# Mutations in a minibinder against a bacterial DUF86 protein

The starting design is an 85-residue minibinder that lays two helices across a mostly helical face of its target, a bacterial DUF86 domain-containing protein.

Target sequence: MRRSFLLYLEDILESVNSILNYTGNLSFDELIIDKMRLDAIVRNFEIIGEASGKIPQDIKDKYSFIEWRKISDFRNVLAHEYFGIDYEIMWEIIKNKLPDLQKDTKSILEKEQ

Starting design: NPELDRLFDAYRATRKGYTETLGRIEQLYPRLVAAEDEVAARGSPGAAREARSLRRQIAGLYQVFYAAMARLKELMRQIEEIDAQ

The predicted pose of the binder on its target:
């Protein structure tokens, strides 16, 4: 149990890092016209959703300052299909949620390893 | 548990392949954009052939990407089964 959740936390952290890297210093307008970056970002959100869904409830309770349900739902908030992405919600998550998730996931990995 | 360790290794390897596939798509993308821009500007048959070839290559890489995602989900299921969830 505890070893498997570390694997999923690693995957979350790597995916968050990938999204932040693909976003870089681009403006909103620059990002939303870059179809390949958008696709890479969406796929990494999907991984985050899948991995966070596998975190055991006792771990979620221990680290309840993380909004686990919201993280699980990132892909659903973005859309059902690639062309239906809500770019404003995506941008908000990237700018306002992912940096905290990066920091928190890294901290948990350091503490639990 | 050697079986769980093997599954963890397979998971990490699949993730690495997933990431490398995304990197390959990113490397091809500027060439596709340039070829498509040349077609739009000049109607070049050579640029059109290159654009079709690049689109085909990128589509193939997306299939590898989707296969890797499916494999990650299967590995998650196998790991969960051993962890007695």
């Amino acid at each position: 149990m505890r070893r498997s959740f570390l694997l999923y936390l690693e995957d979350i952290l790597e995916s968050v890092n990938s999204i932040l890297n693909y976003t870089g210093n681009l403006s909103f307008d620059e990002l939303i016209i870059d179809k390949m970056r958008l696709d890479a970002i969406v796929r990494n959100f999907e991984i985050i959703g899948e991995a966070s869904g596998k975190i055991p409830q006792d771990i979620k309770d221990k680290y309840s300052f993380i909004e686990w349900r919201k993280i699980s739902d990132f892909r659903n908030v973005l859309a059902h299909e690639y062309f239906g992405i809500d770019y404003e919600i995506m941008w908000e998550i990237i700018k306002n949620k992912l940096p905290d998730l990066q920091k928190d996931t890294k901290s948990i990995l350091e503490k639990e390893q | 548990n050697p079986e769980l360790d093997r599954l963890f290794d397979a998971y990490r390897a699949t993730r690495k392949g997933y990431t490398e596939t995304l990197g390959r798509i990113e490397q091809l993308y500027p060439r596709l954009v340039a070829a498509e821009d040349e077609v739009a500007a000049r109607g070049s048959p050579g640029a059109a052939r290159e654009a079709r070839s690049l689109r085909r290559q990128i589509a193939g890489l997306y299939q590898v990407f989707y296969a890797a995602m499916a494999r990650l989900k299967e590995l998650m299921r196998q790991i969960e089964e051993i962890d007695a969830q």

On binder helix 1, Phe8, Tyr11 and Arg12 gather around target Leu7, while binder Arg15 pairs with target Asp11 and Glu14. Farther along, binder Leu22, Glu26 and Tyr29 meet a patch formed by target Tyr22, Met36, Arg37 and Ala40. Helix 2 runs back from target Met36, past Arg43, to Ser4.

All structures and binding changes here are computed predictions, not measurements. Each variant is compared with its parent, the best design so far.

## Isoleucine 58 to valine

Problem: Does the isoleucine 58 to valine variant hold the target more tightly?

Solution: Seemingly not; its predicted grip stays similar. Both side chains rest against target Met36 from helix 2, so isoleucine's extra carbon appears dispensable. The parent keeps Ile58.

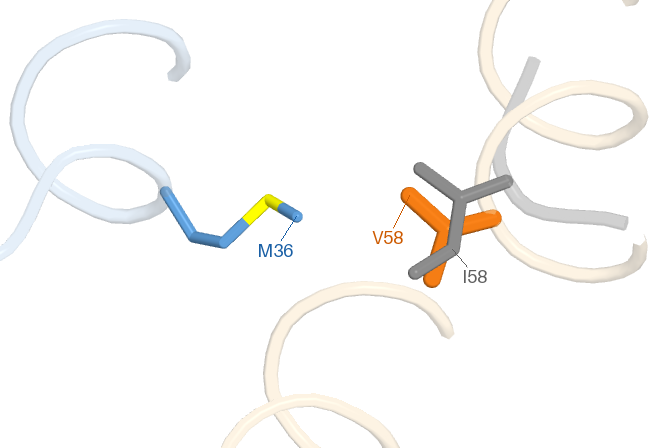
Isoleucine 58 to valine beside target Met36, with the old side chain gray, the new one orange and the target's residues blue. These views use one predicted model apiece and draw its polar contacts as dashes; the text goes by what most predictions agree on, which may be fewer bonds.

## Aspartate 5 to leucine

Problem: If I mutate aspartate 5 to leucine, does binding go down?

Solution: Yes, predicted binding drops. Binder Asp5, early in helix 1, has no steady target contact, and the variant cannot be placed reliably on the target, so contacts do not explain the loss. Asp5 stays.

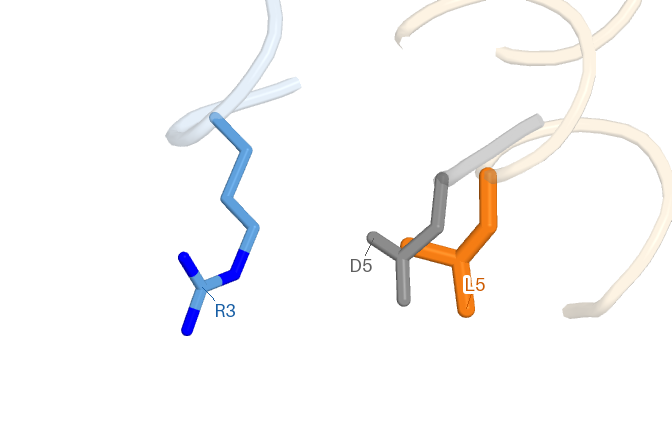
Aspartate 5 to leucine, with target Arg3.

## Phenylalanine 8 to valine

Problem: What is the expected effect of phenylalanine 8 to valine?

Solution: It is expected to enhance binding. On helix 1, valine keeps the ring's contacts with target Arg3 and Leu7 but gives up Ser4. Binder Leu4 now reaches target Arg3, and binder Arg15 changes partners. A smaller hydrophobic group may let this end of the helix settle more comfortably. Val8 is carried forward.

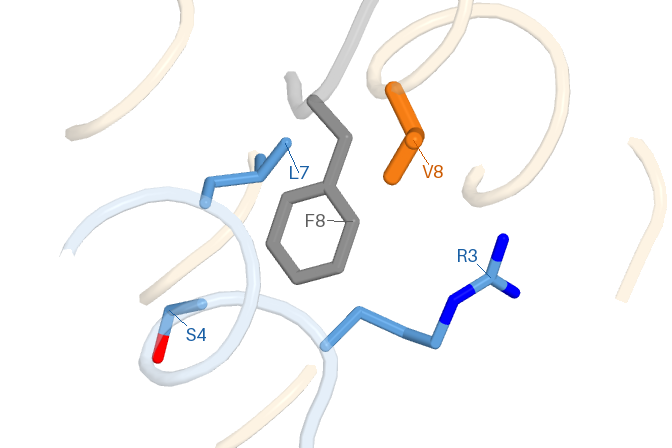
Phenylalanine 8 to valine, with target Arg3, Ser4 and Leu7.

## Methionine 69 to glutamate

Problem: Up, down or flat: how does methionine 69 to glutamate affect binding?

Solution: Up, by prediction. In the parent, this helix 2 methionine lies against target Ile47, whereas glutamate finds no steady partner. Binder Arg15 trades target Leu7 and Glu10 for a hydrogen bond to Ser15, and binder Glu26 reaches target Met36. These mixed shifts leave the gain without a clear explanation. Glu69 joins the parent.

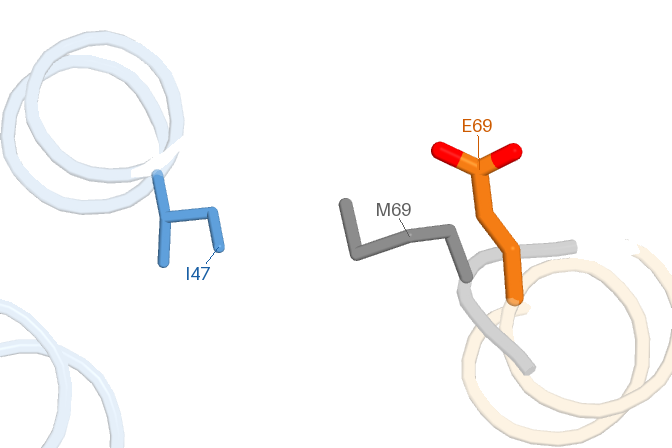
Methionine 69 to glutamate, with target Ile47.

## Glutamate 26 to leucine

Problem: Is glutamate 26 to leucine predicted to strengthen or weaken binding?

Solution: It is predicted to strengthen it greatly. On helix 1, Glu26 touches target Tyr22 and Met36 and forms a salt bridge with Arg37, but sits near the like charge of target Asp34. Leucine retains the packing against Tyr22, Met36 and Arg37 and adds target Ala40, while binder Leu22 gains target Tyr22. Better hydrophobic packing and relief from repulsion probably outweigh the lost salt bridge. Leu26 is carried forward.

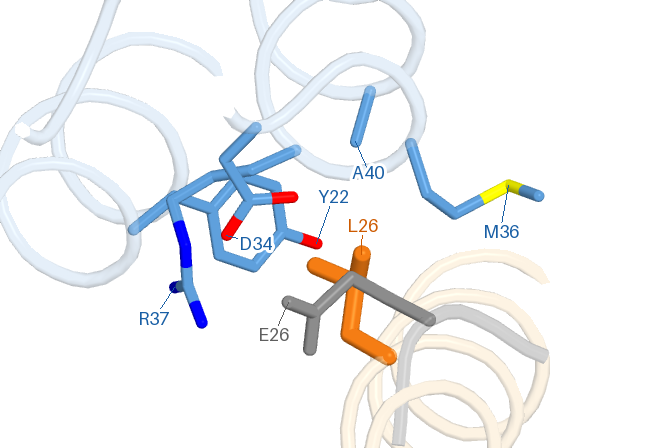
Glutamate 26 to leucine, with target Tyr22, Asp34, Met36, Arg37 and Ala40.

## Arginine 15 to histidine

Problem: Does arginine 15 to histidine do anything to binding?

Solution: Yes, it weakens predicted binding. The salt bridge from helix 1 to target Asp11 gives way to a hydrogen bond. Histidine touches target Glu14, but binder Thr19 loses that contact. Shorter and mostly uncharged, histidine probably suits this acidic patch less well. Arg15 stays.

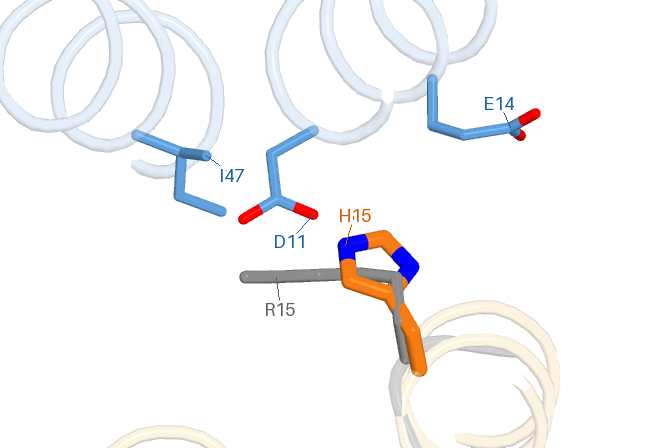
Arginine 15 to histidine, with target Asp11, Glu14 and Ile47.

## Phenylalanine 65 to isoleucine

Problem: Does the phenylalanine 65 to isoleucine variant grip the target more tightly?

Solution: Seemingly yes, as modelled. The ring on helix 2 leans on target Arg43, which isoleucine only grazes. Meanwhile, binder Arg15 gains a salt bridge to target Glu14 and hydrogen bonds to Ser15 and Asn44. The benefit may be indirect, with reduced bulk letting the neighbouring helix sit better. Ile65 joins the parent.

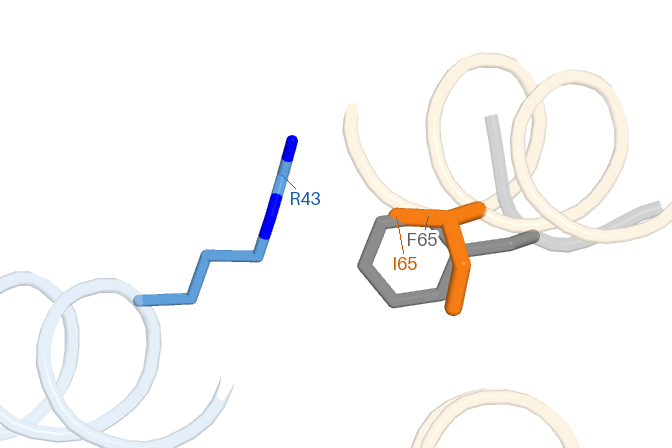
Phenylalanine 65 to isoleucine, with target Arg43.

## Leucine 26 to tryptophan

Problem: If I change leucine 26 to tryptophan, does binding go down?

Solution: Yes, predicted binding drops sharply. Tryptophan still meets target Tyr22, Met36 and Arg37 but misses Ala40. Despite some new packing elsewhere, binder Arg15 loses its links to target Glu14, Ser15 and Asn44. The large ring probably fits the patch poorly and displaces the helix. Leu26 stays.

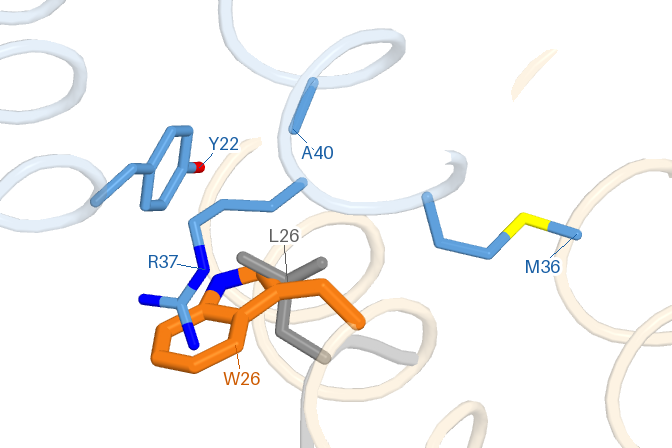
Leucine 26 to tryptophan, with target Tyr22, Met36, Arg37 and Ala40.

## Glutamate 80 to valine

Problem: In brief, what effect is expected from glutamate 80 to valine?

Solution: Little effect on binding is expected. Glu80, late in helix 2, lies against target Tyr8 and hydrogen-bonds to it, while valine only brushes target Ser4 and Tyr8. Binder Asp83 picks up hydrogen bonds to target Met1, which may compensate. The parent keeps Glu80.

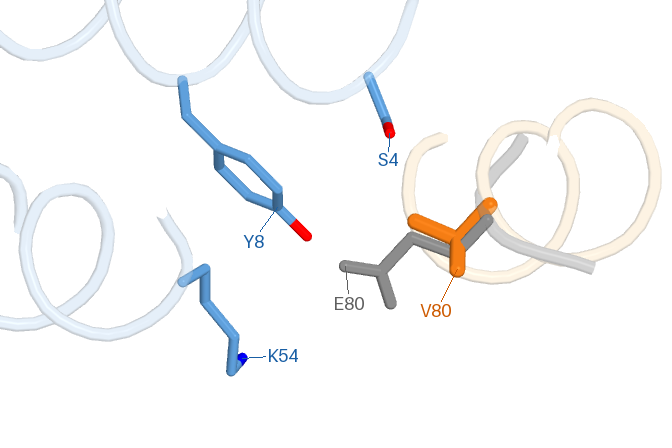
Glutamate 80 to valine, with target Ser4, Tyr8 and Lys54.

## Tyrosine 62 to phenylalanine

Problem: Up, down or flat: where does tyrosine 62 to phenylalanine take binding?

Solution: Flat, by prediction. Removing the hydroxyl costs a hydrogen bond to target Asp39, but the ring on helix 2 still covers target Met36. That hydrogen bond seems to add little, perhaps because water can replace it. Tyr62 stays.

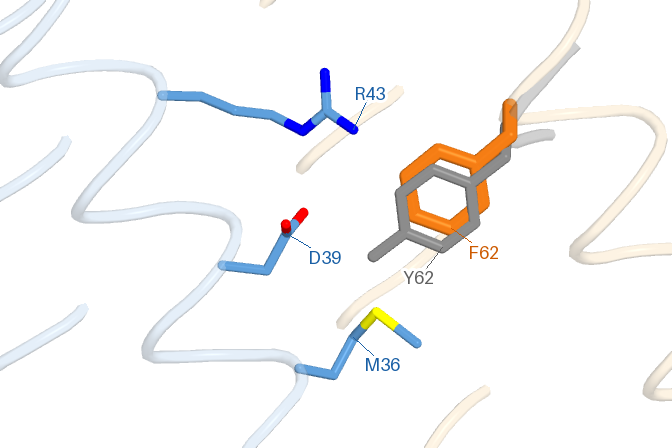
Tyrosine 62 to phenylalanine, with target Met36, Asp39 and Arg43.

## Arginine 12 to glutamate and aspartate 83 to glutamate

Problem: Together, are arginine 12 to glutamate and aspartate 83 to glutamate predicted to strengthen or weaken binding?

Solution: Neither; predicted binding stays about the same. On helix 1, position 12 still touches target Leu7 and escapes repulsion from target Arg3, but its salt bridge to target Glu10 becomes a meeting of like charges. At the end of helix 2, Glu83 preserves aspartate's hydrogen bonds to target Ser4 and the backbone of Arg3. Either mutation could mask the other's effect, and neither is kept.

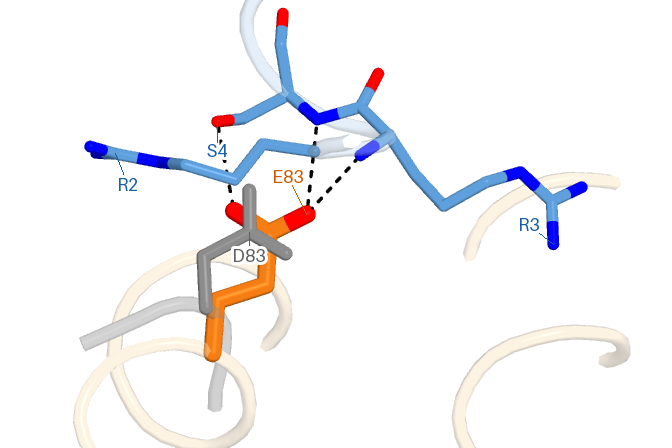
Aspartate 83 to glutamate, with target Arg2, Arg3 and Ser4.

## Glycine 17 to alanine

Problem: Does glycine 17 to alanine affect binding at all?

Solution: Not really; it is predicted to be neutral. Neither residue makes steady target contact from this spot on helix 1. Alanine generally favors helices, but no benefit shows, and binder Arg15 exchanges several polar contacts for packing against target Ile47. Gly17 stays.

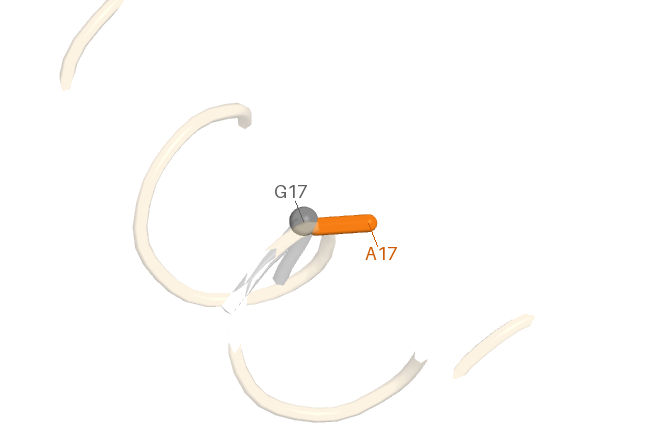
Glycine 17 to alanine, with no target residue near enough to draw.

## Leucine 26 to glutamate

Problem: Does the leucine 26 to glutamate variant hold on more tightly?

Solution: Seemingly not; its predicted grip loosens greatly. Glutamate restores the salt bridge to target Arg37, but loses target Met36 and Ala40 and again approaches the negative Asp34. This reversal supports the inference that nonpolar fit matters more here than charge pairing. The parent keeps Leu26.

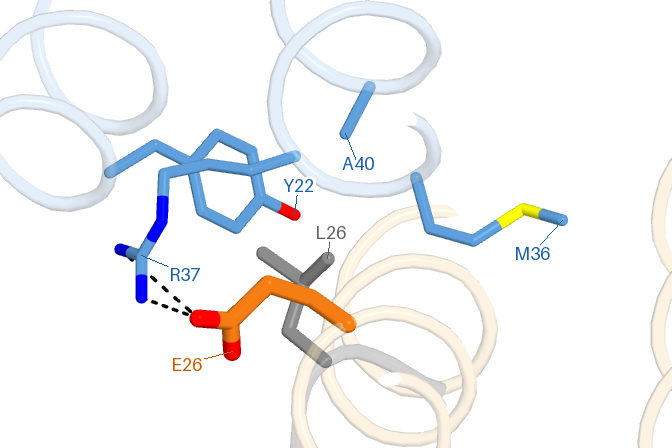
Leucine 26 to glutamate, with target Tyr22, Met36, Arg37 and Ala40.

## Methionine 76 to leucine and aspartate 83 to threonine

Problem: If I introduce methionine 76 to leucine with aspartate 83 to threonine, does binding go down?

Solution: Yes, it is predicted to drop. On helix 2, Leu76 keeps target Tyr8 but exchanges Ser4 and Leu7 for Lys54. Thr83 only skims target Met1 and Ser4, losing aspartate's hydrogen bonds. Binder Leu4 and Val8 also lose their contacts, although binder Glu80 gains a salt bridge to target Lys54. This end of the interface appears to shift, but neither mutation can be blamed alone. The parent is unchanged.

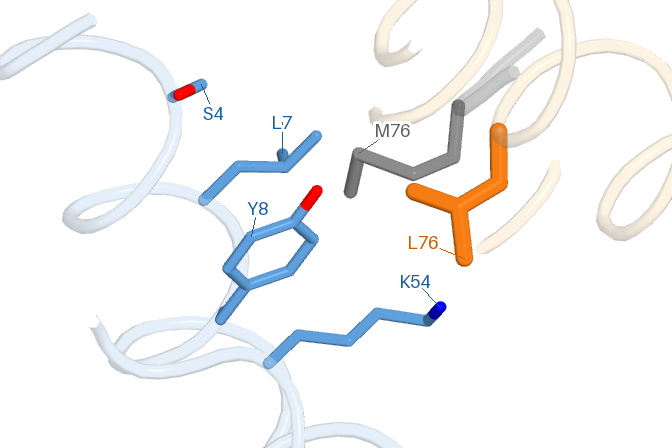
Methionine 76 to leucine, with target Ser4, Leu7, Tyr8 and Lys54.

## Leucine 4 to aspartate

Problem: What is leucine 4 to aspartate expected to do to binding?

Solution: It is expected to have essentially no effect. Near the start of helix 1, packing against target Arg3 becomes a salt bridge with it. Arginine offers both a hydrocarbon stem and a charged tip, and the two contacts may be worth about the same. Leu4 stays.

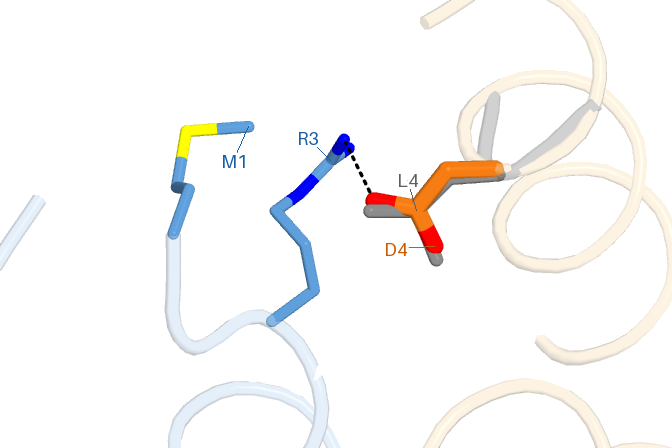
Leucine 4 to aspartate, with target Met1 and Arg3.

## Glycine 23 to valine and leucine 26 to isoleucine

Problem: Up, down or flat: how does glycine 23 to valine with leucine 26 to isoleucine affect binding?

Solution: Up, by prediction. On helix 1, Val23 only brushes target Tyr22, as glycine does. Ile26 keeps target Tyr22, Arg37 and Ala40 but releases Met36. Binder Tyr29 and Tyr62 gain packing against target Lys35 and Asp39, respectively. The pair may improve the local fit, though their contributions cannot be separated. Both are carried forward.

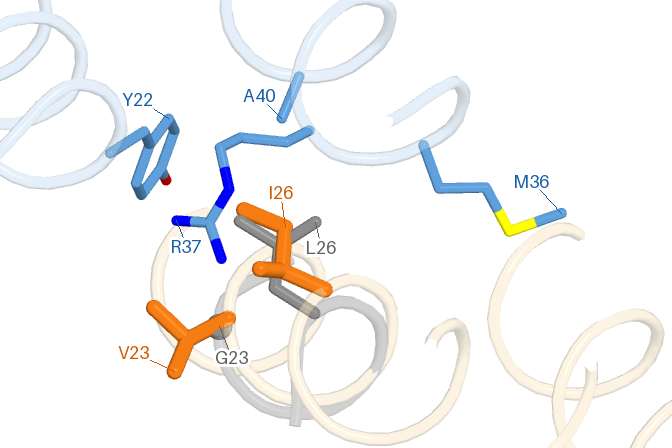
Glycine 23 to valine and leucine 26 to isoleucine, with target Tyr22, Met36, Arg37 and Ala40.

## The best design of the series

Final sequence: NPELDRLVDAYRATRKGYTETLVRIIQLYPRLVAAEDEVAARGSPGAAREARSLRRQIAGLYQVIYAAEARLKELMRQIEEIDAQ

This design differs from the start by Val8, Val23, Ile26, Ile65 and Glu69. It is predicted to bind far better, and its interface is modelled with confidence. Here binder Asp5 and Glu69 form salt bridges with target Arg3 and Arg43, respectively, a possible clue to why acids are favored at those positions.

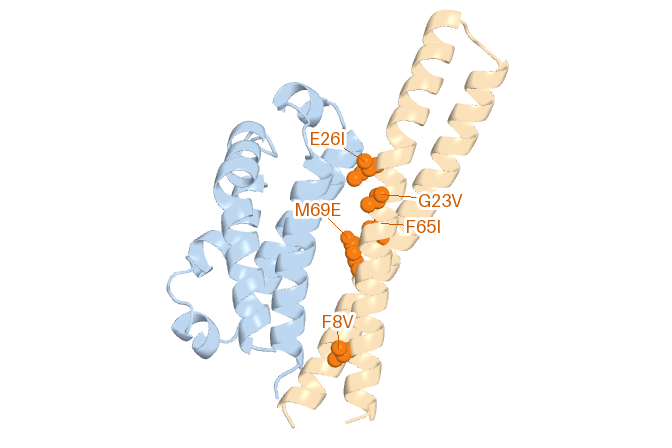
The whole final complex, with the target pale blue, the binder pale orange and the side chains that differ from the start as orange spheres.

## What this target wants from a binder

Above all, the predictions favor a medium-sized aliphatic side chain at binder position 26, facing target Tyr22, Arg37 and Ala40. Leucine suits it, as does isoleucine alongside Val23. Glutamate and tryptophan both miss Ala40 and fare far worse.

They also favor binder Arg15 against the acidic patch around target Asp11, smaller branched residues over phenylalanine at binder positions 8 and 65, and acids at 5 and 69. Binder Met76 and Asp83 appear to secure the target's N-terminal region through packing and hydrogen bonds. Changes to avoid include histidine at 15, leucine at 5, and leucine at 76 combined with threonine at 83.

Binder positions 4, 17, 58, 62 and 80 tolerate the substitutions tried, with 58 and 62 keeping hydrophobic contact with target Met36. Overall, the predictions favor well-sized hydrophobic groups toward both ends of the interface, with arginine meeting the acidic middle.